# Residue swaps in a minibinder against a Methanobrevibacter UPF0146 protein

A tyrosine ended the target chain, offering a binder both an aromatic ring to pack against and a hydroxyl for hydrogen bonding. The target was the UPF0146 protein MBBAR_28c00550 from Methanobrevibacter, and its partner was an 84-residue helical minibinder. All structures and binding outcomes here came from computation, not measurement.

Target sequence: MWNDFGEYIVSYCNNISDKFEDSNCKIIEIAIGKFFGVSKYLLNCSNCSNINFIATDISPSNKNILFDDVRNPNMDIYHGADLIYSIRPPQEIQPYIENISSEVGADLIIKPLFNEDLNLKLKMRLVNFKKAIFYESKGIQDIKTKY

Starting binder: NLSPAEEIAELYLRMWREGVGARAAREILFERVERSGDPRAKKAARLFLRYGNNIPPSNPDAARELAAAVAANIDTLPDDAFDQ

Co-folded model of the target and the binder:
């Protein structure tokens, strides 16, 4: 399941990068906690040298994780993000994660706890990718008509 | 009267100033590069996606300096021109 989730994210990044050779895909995992299965998959992937990965948590467990409290976020961390994702985020912080993704115009993936309802205002699409099941919302596209 | 690189640089700065998210910016730059058909426009867009998307709103001088450097020097810039 977790390798499939990581594979989906790698495929996401490869699709973005193929349009402009050598462009970076900025991916942020919010509230990573102590579970590194997905982040390790992304960082070890030979097919995806163009991933710029950042992990945040309110209680970082090691020096490779940036401190950030999503209730009072440092938005400079999230600026330019293509994709923000969170694995099993507590329901009470989900609206703050949503606000961050909306402000920066990133795509959002939430993988909730088993049988847990989402606490989000965005309309989320249920995605079944191999053994991975999660919710996804695409960033807003209507701004293109201004350009 | 703008060069293809200058057009992309102006588009980048406008989007950056207006807080356009990275996903939308990629699509807008891709469409403009496709309409241009000019390799200088493609190279400029790639440099802005590689180095410009991560410039935060707190650092407008960096965004302006990148835009100016790309616009003025497109013919001579290497692909890794702004690596640390």
């Amino acid at each position: 399941m977790w390798n499939d989730f990581g594979e989906y994210i790698v495929s996401y990044c490869n699709n973005i990068s193929d349009k402009f050779e050598d462009s970076n895909c900025k991916i942020i995992e919010i509230a990573i906690g102590k579970f590194f299965g997905v982040s390790k998959y992304l960082l070890n992937c030979s097919n995806c040298s163009n991933i710029n990965f950042i992990a945040t948590d309110i209680s970082p467990s090691n020096k490779n994780i940036l401190f950030d409290d999503v209730r009072n976020p440092n938005m400079d961390i999230y600026h330019g993000a293509d994709l923000i994702y969170s694995i099993r985020p507590p329901q009470e912080i989900q609206p703050y994660i949503e606000n961050i993704s909306s402000e920066v115009g990133a795509d959002l993936i939430i993988k909730p706890l088993f049988n847990e309802d989402l606490n989000l205002k965005l309309k989320m699409r249920l995605v079944n990718f191999k053994k991975a099941i999660f919710y996804e919302s695409k960033g807003i596209q209507d701004i293109k008509t201004k350009y | 009267n703008l060069s293809p690189a200058e057009e992309i640089a102006e588009l980048y700065l406008r989007m950056w100033r207006e807080g356009v998210g990275a996903r939308a910016a990629r699509e807008i730059l891709f469409e403009r590069v496709e309409r241009s058909g000019d390799p200088r426009a493609k190279k400029a867009a790639r440099l802005f996606l590689r180095y410009g998307n991560n410039i935060p709103p707190s650092n407008p001088d960096a965004a302006r300096e990148l835009a100016a450097a790309v616009a003025a020097n497109i013919d001579t810039l290497p692909d890794d021109a702004f690596d640390q």

In the starting model, the binder's first two helices and their connecting loop surrounded that tyrosine, target Y147. Helix 2 also presented arginines to target D82 and D107, helices 2 and 3 flanked target F20, and a later loop met target D76 and H79. Each candidate was made from the best design so far, the incumbent, and compared with it. Residues below belong to the binder unless marked as the target's.

1. Relative to the starting design, R46L seemed to leave predicted complex formation about the same. In helix 3, R46 had rested against target F20, whereas leucine only grazed target F20 and E21. R23 also lost its hydrogen bond to target Y12. Neither contact appeared decisive, and the starting design remained the incumbent.

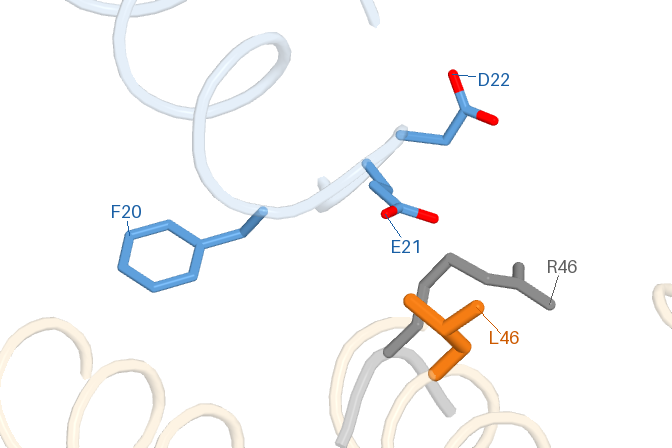
R46L is shown beside target F20, E21 and D22, with the old side chain gray, the new one orange and target residues blue. Only one of the repeated predictions is pictured each time, with dashes for its possible hydrogen bonds; the description keeps to bonds found in a majority of the models.

2. Predicted binding after I55T was far worse than that of the incumbent. The backbone of loop residue I55 had hydrogen-bonded to target H79, but the variant could not be placed reliably on the target. Threonine has the same backbone groups, so that bond alone did not explain the result. The larger, nonpolar isoleucine may have supported the loop's shape.

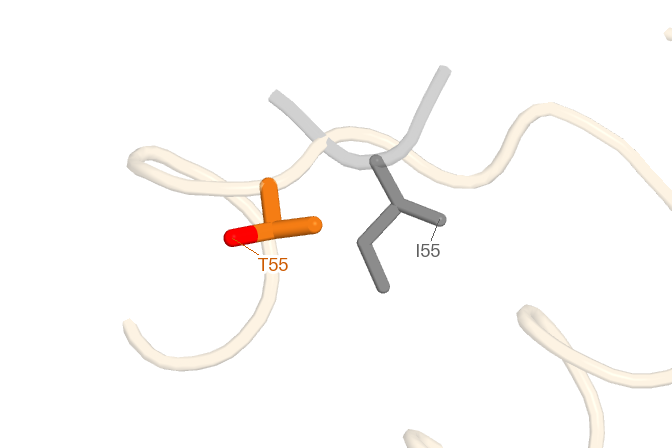
I55T is shown with the variant laid onto the earlier pose and no target residue close enough to draw.

3. With R50Q/P56S in place, modelled binding fell. R50 in helix 3 had brushed target D22 and N24, and loop residue P56 had packed against target D76. Neither replacement held a steady contact, and the binder shifted. Losing proline's rigidity may have loosened the loop, although the two swaps were not tested apart.

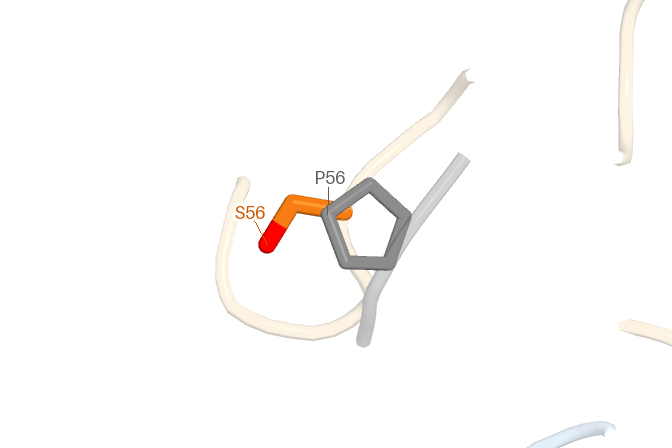
P56S is shown with the old binder laid onto the new pose and no target residue within drawing range.

4. For W16Y/A22Q, the predicted binding outlook was positive. In helix 1, tryptophan had scarcely reached target H79, whereas tyrosine packed against it and hydrogen-bonded to it through the backbone. In helix 2, Q22 kept alanine's packing against target G80, bonded to the backbone of target N24, and used its own backbone to bond to target G80 and D82. The binder shifted, gaining backbone bonds from G19, G21 and R23 to target G80, V104 and D82, respectively, while R26 lost its salt bridge to target D82. A closer main-chain fit plausibly explained the gain, though neither swap could be credited alone. Both were carried forward.

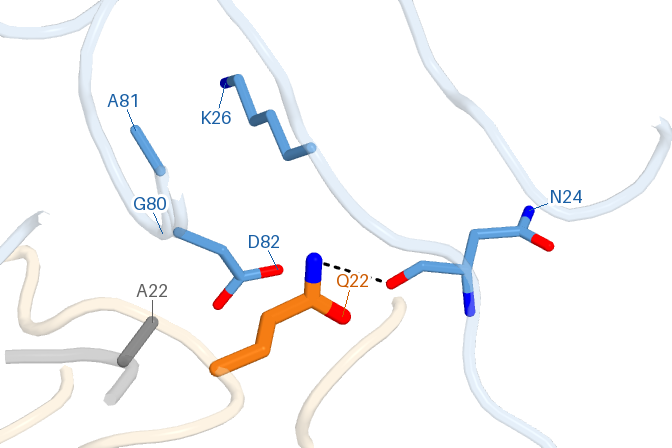
A22Q is shown with target N24, K26, G80, A81 and D82.

5. Relative to the incumbent, R14M was predicted to strongly disfavor complex formation. R14 in helix 1 had hydrogen-bonded to the backbone of target K146 and lain against target Y147. The variant had no dependable pose. Methionine is long and flexible but its side chain donates no hydrogen bond, suggesting that arginine's polar tip mattered near the target's chain end.

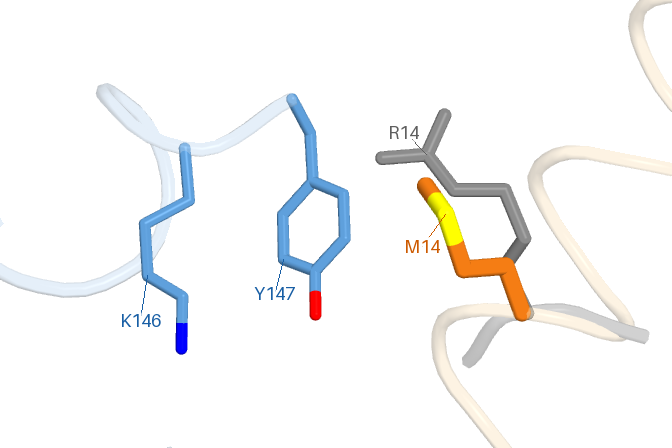
R14M is shown with target K146 and Y147.

6. Computed binding after L11K/E27R was far worse than the incumbent's. L11 had packed against target Y147, while E27 in helix 2 had touched target I140 and formed a salt bridge with target K144. No convincing complex emerged. Either a charge beside the aromatic ring or an arginine facing lysine could have been responsible.

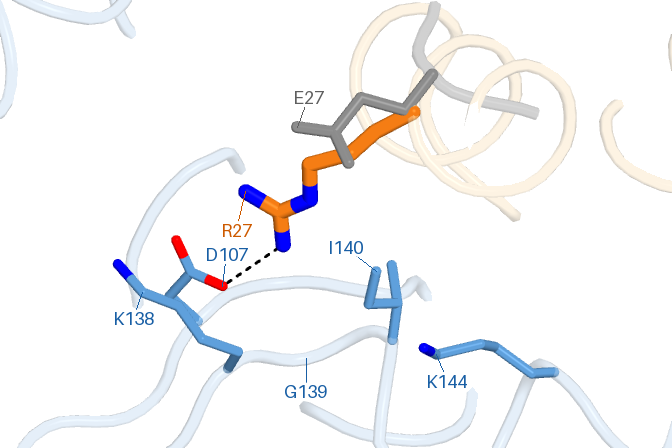
E27R is shown with target D107, K138, G139, I140 and K144.

7. With Y12F/Y16H/V33A/P57L in place, predicted binding fell sharply. Positions 12 and 33 had no steady target contact before or after. H16 only skimmed target H79, which tyrosine had engaged, and L57 kept proline's contact with target H79 but traded packing against target D76 for a backbone hydrogen bond. The binder moved, breaking the bond between G19 and target G80. A disturbed fit around target H79 was a plausible cause, but no swap was isolated.

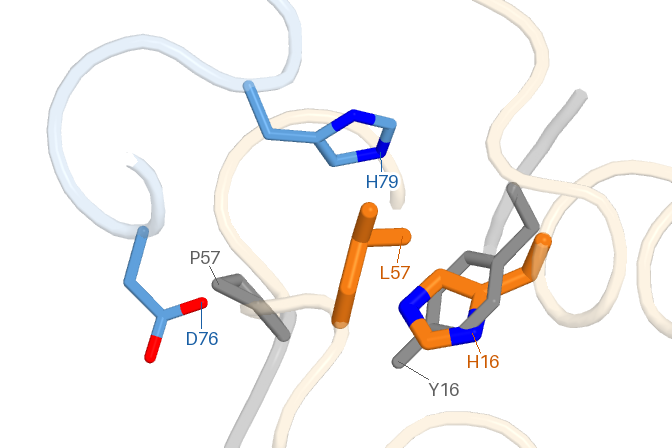
P57L and Y16H are shown with target D76 and H79.

8. The computed binding outlook for E18D was favorable. At the end of helix 1, aspartate preserved glutamate's hydrogen bond to target Y147. Elsewhere, target K144 lost its salt bridge with E27 and its packing with E31, so the contacts did not explain the gain. Perhaps the shorter side chain sacrificed less freedom in making the same bond. This candidate became the incumbent.

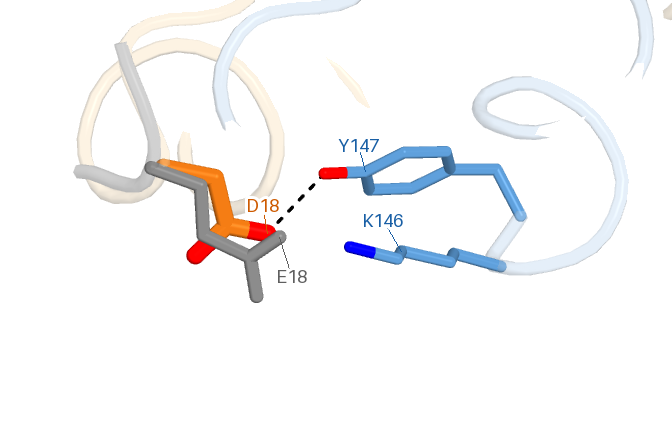
E18D is shown with target K146 and Y147.

9. Against the incumbent, V20N/Q22E/R23Q/I28V appeared to make predicted complex formation much less favorable. V20 had packed against target I143 and Y147, and I28 against target K144 and Y147. Q22 had bonded to target N24, G80 and D82, and R23 had paired with target D107. The variant found no reliable placement. Together the swaps reduced nonpolar surface and made the binder more negative near target aspartates, either of which could have hurt.

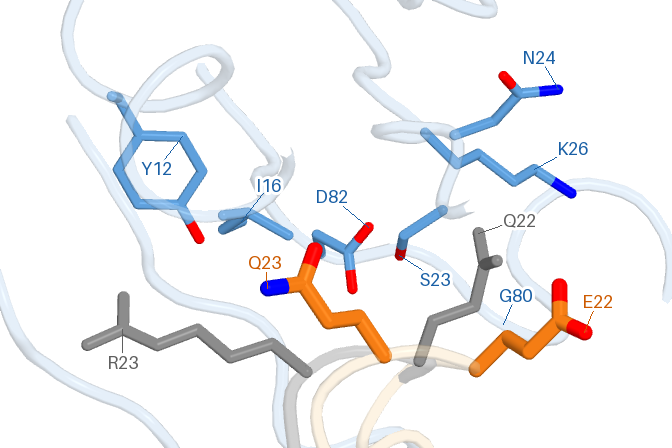
R23Q and Q22E are shown laid onto the earlier pose, near target residues including I16, N24, G80 and D82.

10. Expected binding after Y16K/G19Y/A24L/R26S was far below that of the incumbent. Y16 had engaged target H79, G19 had bonded to the backbone of target G80, A24 had lightly touched target G105, I140 and I143, and R26 had leaned on target F20. The new pose was too uncertain to interpret. Bulk at positions 19 and 24 may have prevented close approach, though lost packing at 16 or 26 was also possible.

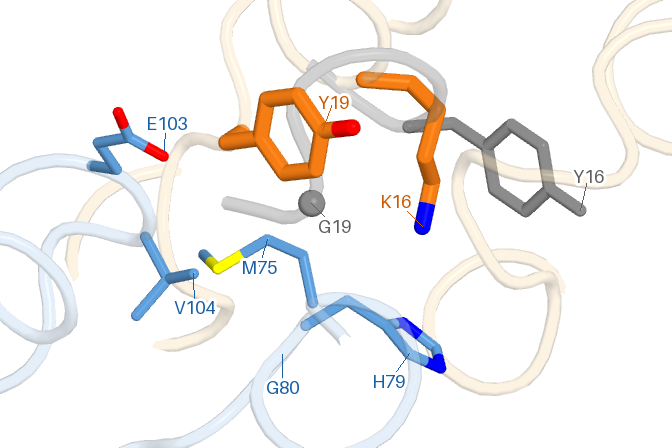
G19Y and Y16K are shown with target M75, H79, G80, E103 and V104.

11. With V20T/E31H in place, computed binding dropped steeply. In the loop, threonine kept valine's packing against target I143 but met target Y147 through a hydrogen bond instead of packing. In helix 2, E31 had formed a salt bridge with target K144, while histidine found no steady partner. The new hydrogen bond apparently could not repay the loss of nonpolar contact, charge pairing or both.

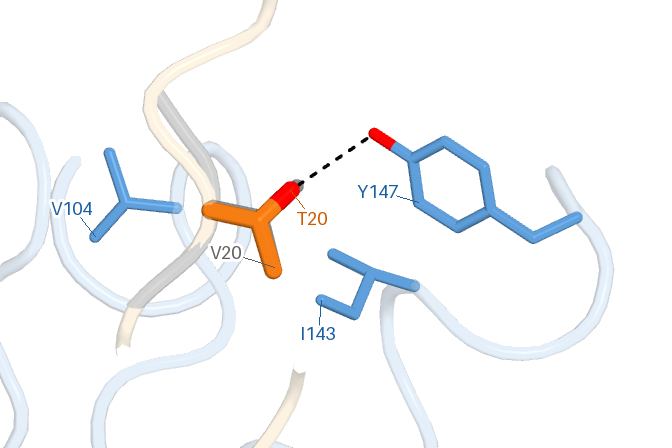
V20T is shown with target V104, I143 and Y147.

12. For V33A/P57L, the modelled binding outlook was strongly negative. Position 33 again had no steady target contact, and L57 again kept target H79 while exchanging packing against target D76 for a backbone bond. The binder shifted, and R14, Y16 and G19 lost hydrogen bonds. This pair was therefore harmful without the other swaps of candidate 7. Loss of proline's constraint was a likely reason, although V33 might have supported the binder's own fold.

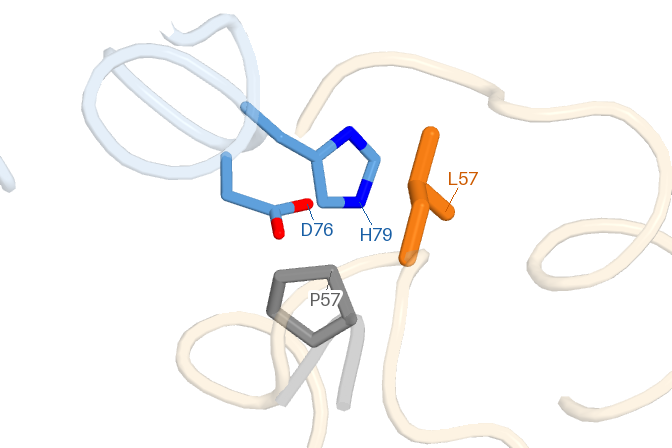
P57L is shown with target D76 and H79.

13. Compared with the incumbent, R23A was predicted to disfavor complex formation heavily. Arginine had lain along target I16, formed a salt bridge with target D107 and bonded through its backbone to target D82. Alanine merely grazed target G105, and E31 lost its pairing with target K144. This single swap suggested that a long, positive side chain suited the acidic patch.

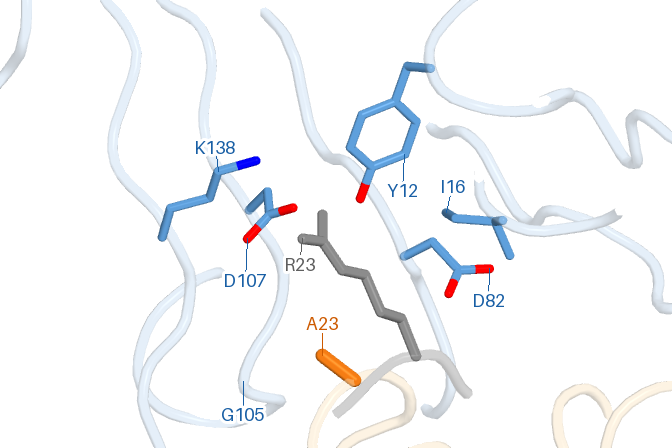
R23A is shown with target Y12, I16, D82, G105, D107 and K138.

14. Predicted binding after S3T/G21A/F30A/N59M was better than that of the incumbent. Loop positions 3 and 59 made no steady target contact in either form. A21 kept glycine's backbone bond to target V104, A30 gave up phenylalanine's packing against target F20, and Q22 gained packing and a further hydrogen bond with target G80. Alanine may have steadied the loop before helix 2, but its contribution was not isolated. All four swaps were carried forward.

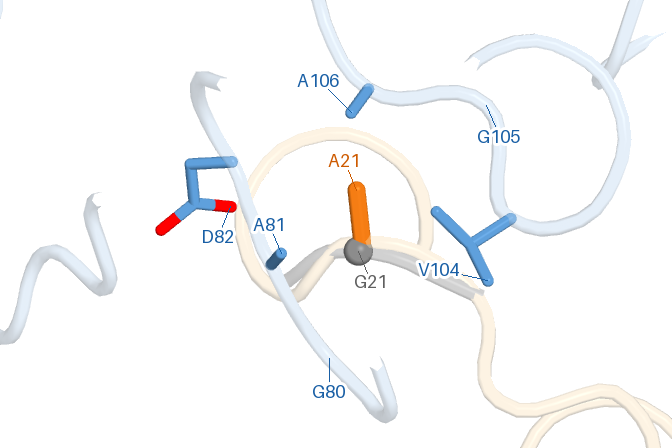
G21A is shown with target G80, A81, D82, V104, G105 and A106.

15. With P60L in place, expected binding fell. Neither residue at this helix 4 position held a steady contact with the target, so the interface offered no direct explanation. Proline often suits the start of a helix and may have helped to organize the preceding loop.

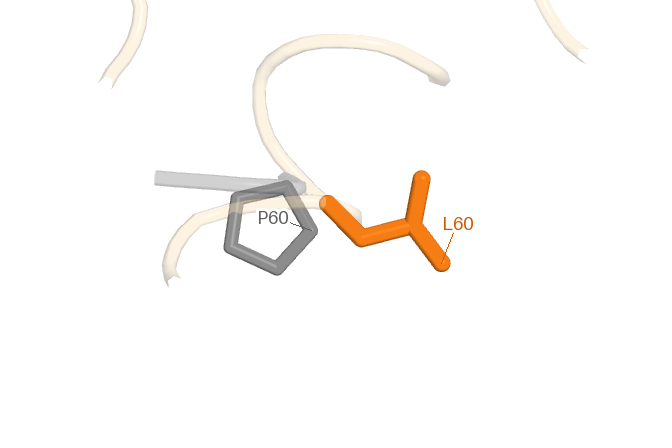
P60L is shown with no target residue near enough to draw.

16. The predicted binding outlook for K42E/P60L was roughly neutral. K42 in helix 3 had only brushed target F20, whereas glutamate formed a salt bridge with target K19, which A30 now also touched. L60 still had no steady partner. Since P60L alone had fared worse, K42E appeared to offset its cost, probably through the new charge pair. The incumbent was retained.

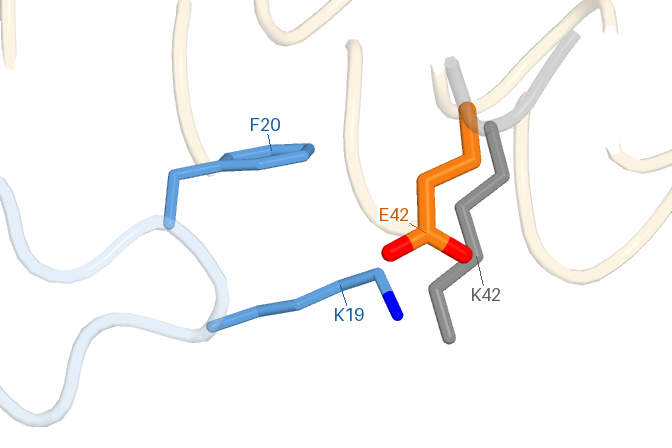
K42E is shown with target K19 and F20.

17. Relative to the incumbent, N54L seemed to strongly disfavor the modelled complex. N54 in helix 3 had made only glancing contact with target N24, and leucine did likewise with target N52 in a shifted pose. Y16 lost its packing against target H79, and G19 and A21 lost their backbone bonds to target G80 and V104, while new bonds formed to target G139 and Q141. Asparagine may have favored a local backbone shape that leucine suited poorly.

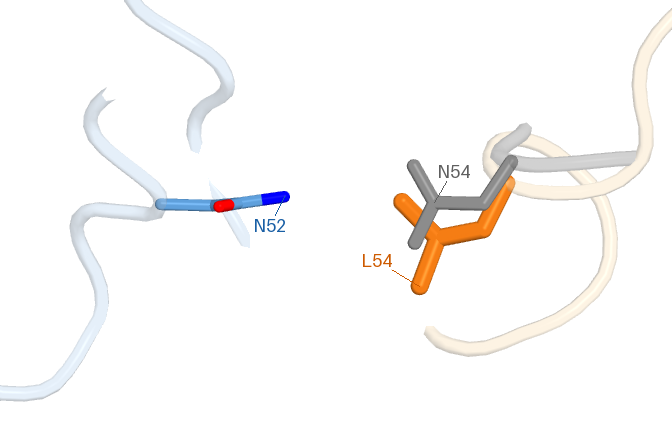
N54L is shown beside target N52, with the old binder laid onto the new pose.

The best design overall was candidate 14, which combined W16Y/A22Q, E18D and S3T/G21A/F30A/N59M. It was predicted to bind far better than the starting design, and its interface was modelled with confidence.

Final binder: NLTPAEEIAELYLRMYRDGVAQRAAREILAERVERSGDPRAKKAARLFLRYGNNIPPSMPDAARELAAAVAANIDTLPDDAFDQ

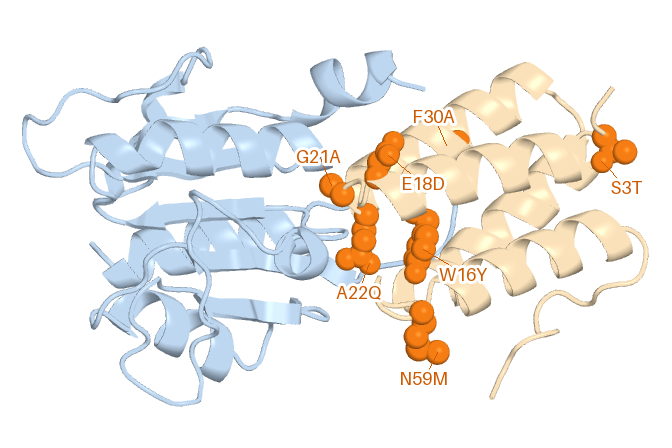
The whole final complex is shown with the target pale blue, the binder pale orange and side chains that differ from the start as orange spheres.

Around target Y147, the predictions favored nonpolar packing from L11, M15, V20 and I28, edged by hydrogen bonds from arginine at 14 and aspartate at 18. Along target H79, G80, D82 and V104, they favored a close backbone fit, with tyrosine at 16, small residues at 19 and 21, and glutamine at 22. Complementary charges completed the site, with arginine at 23 facing target D107 and glutamates at 27 and 31 facing target K144. Of these positions, only 14, 18 and 23 were tested singly.

Packing against target F20 looked more negotiable, since R46 and F30 could each be replaced. The predictions argued against removing R14 or R23, adding polarity to the nonpolar cluster, or crowding the loop before helix 2. They also favored keeping N54, I55 and the prolines at 56, 57 and 60, whose modest or absent target contacts probably understated their role in shaping the binder.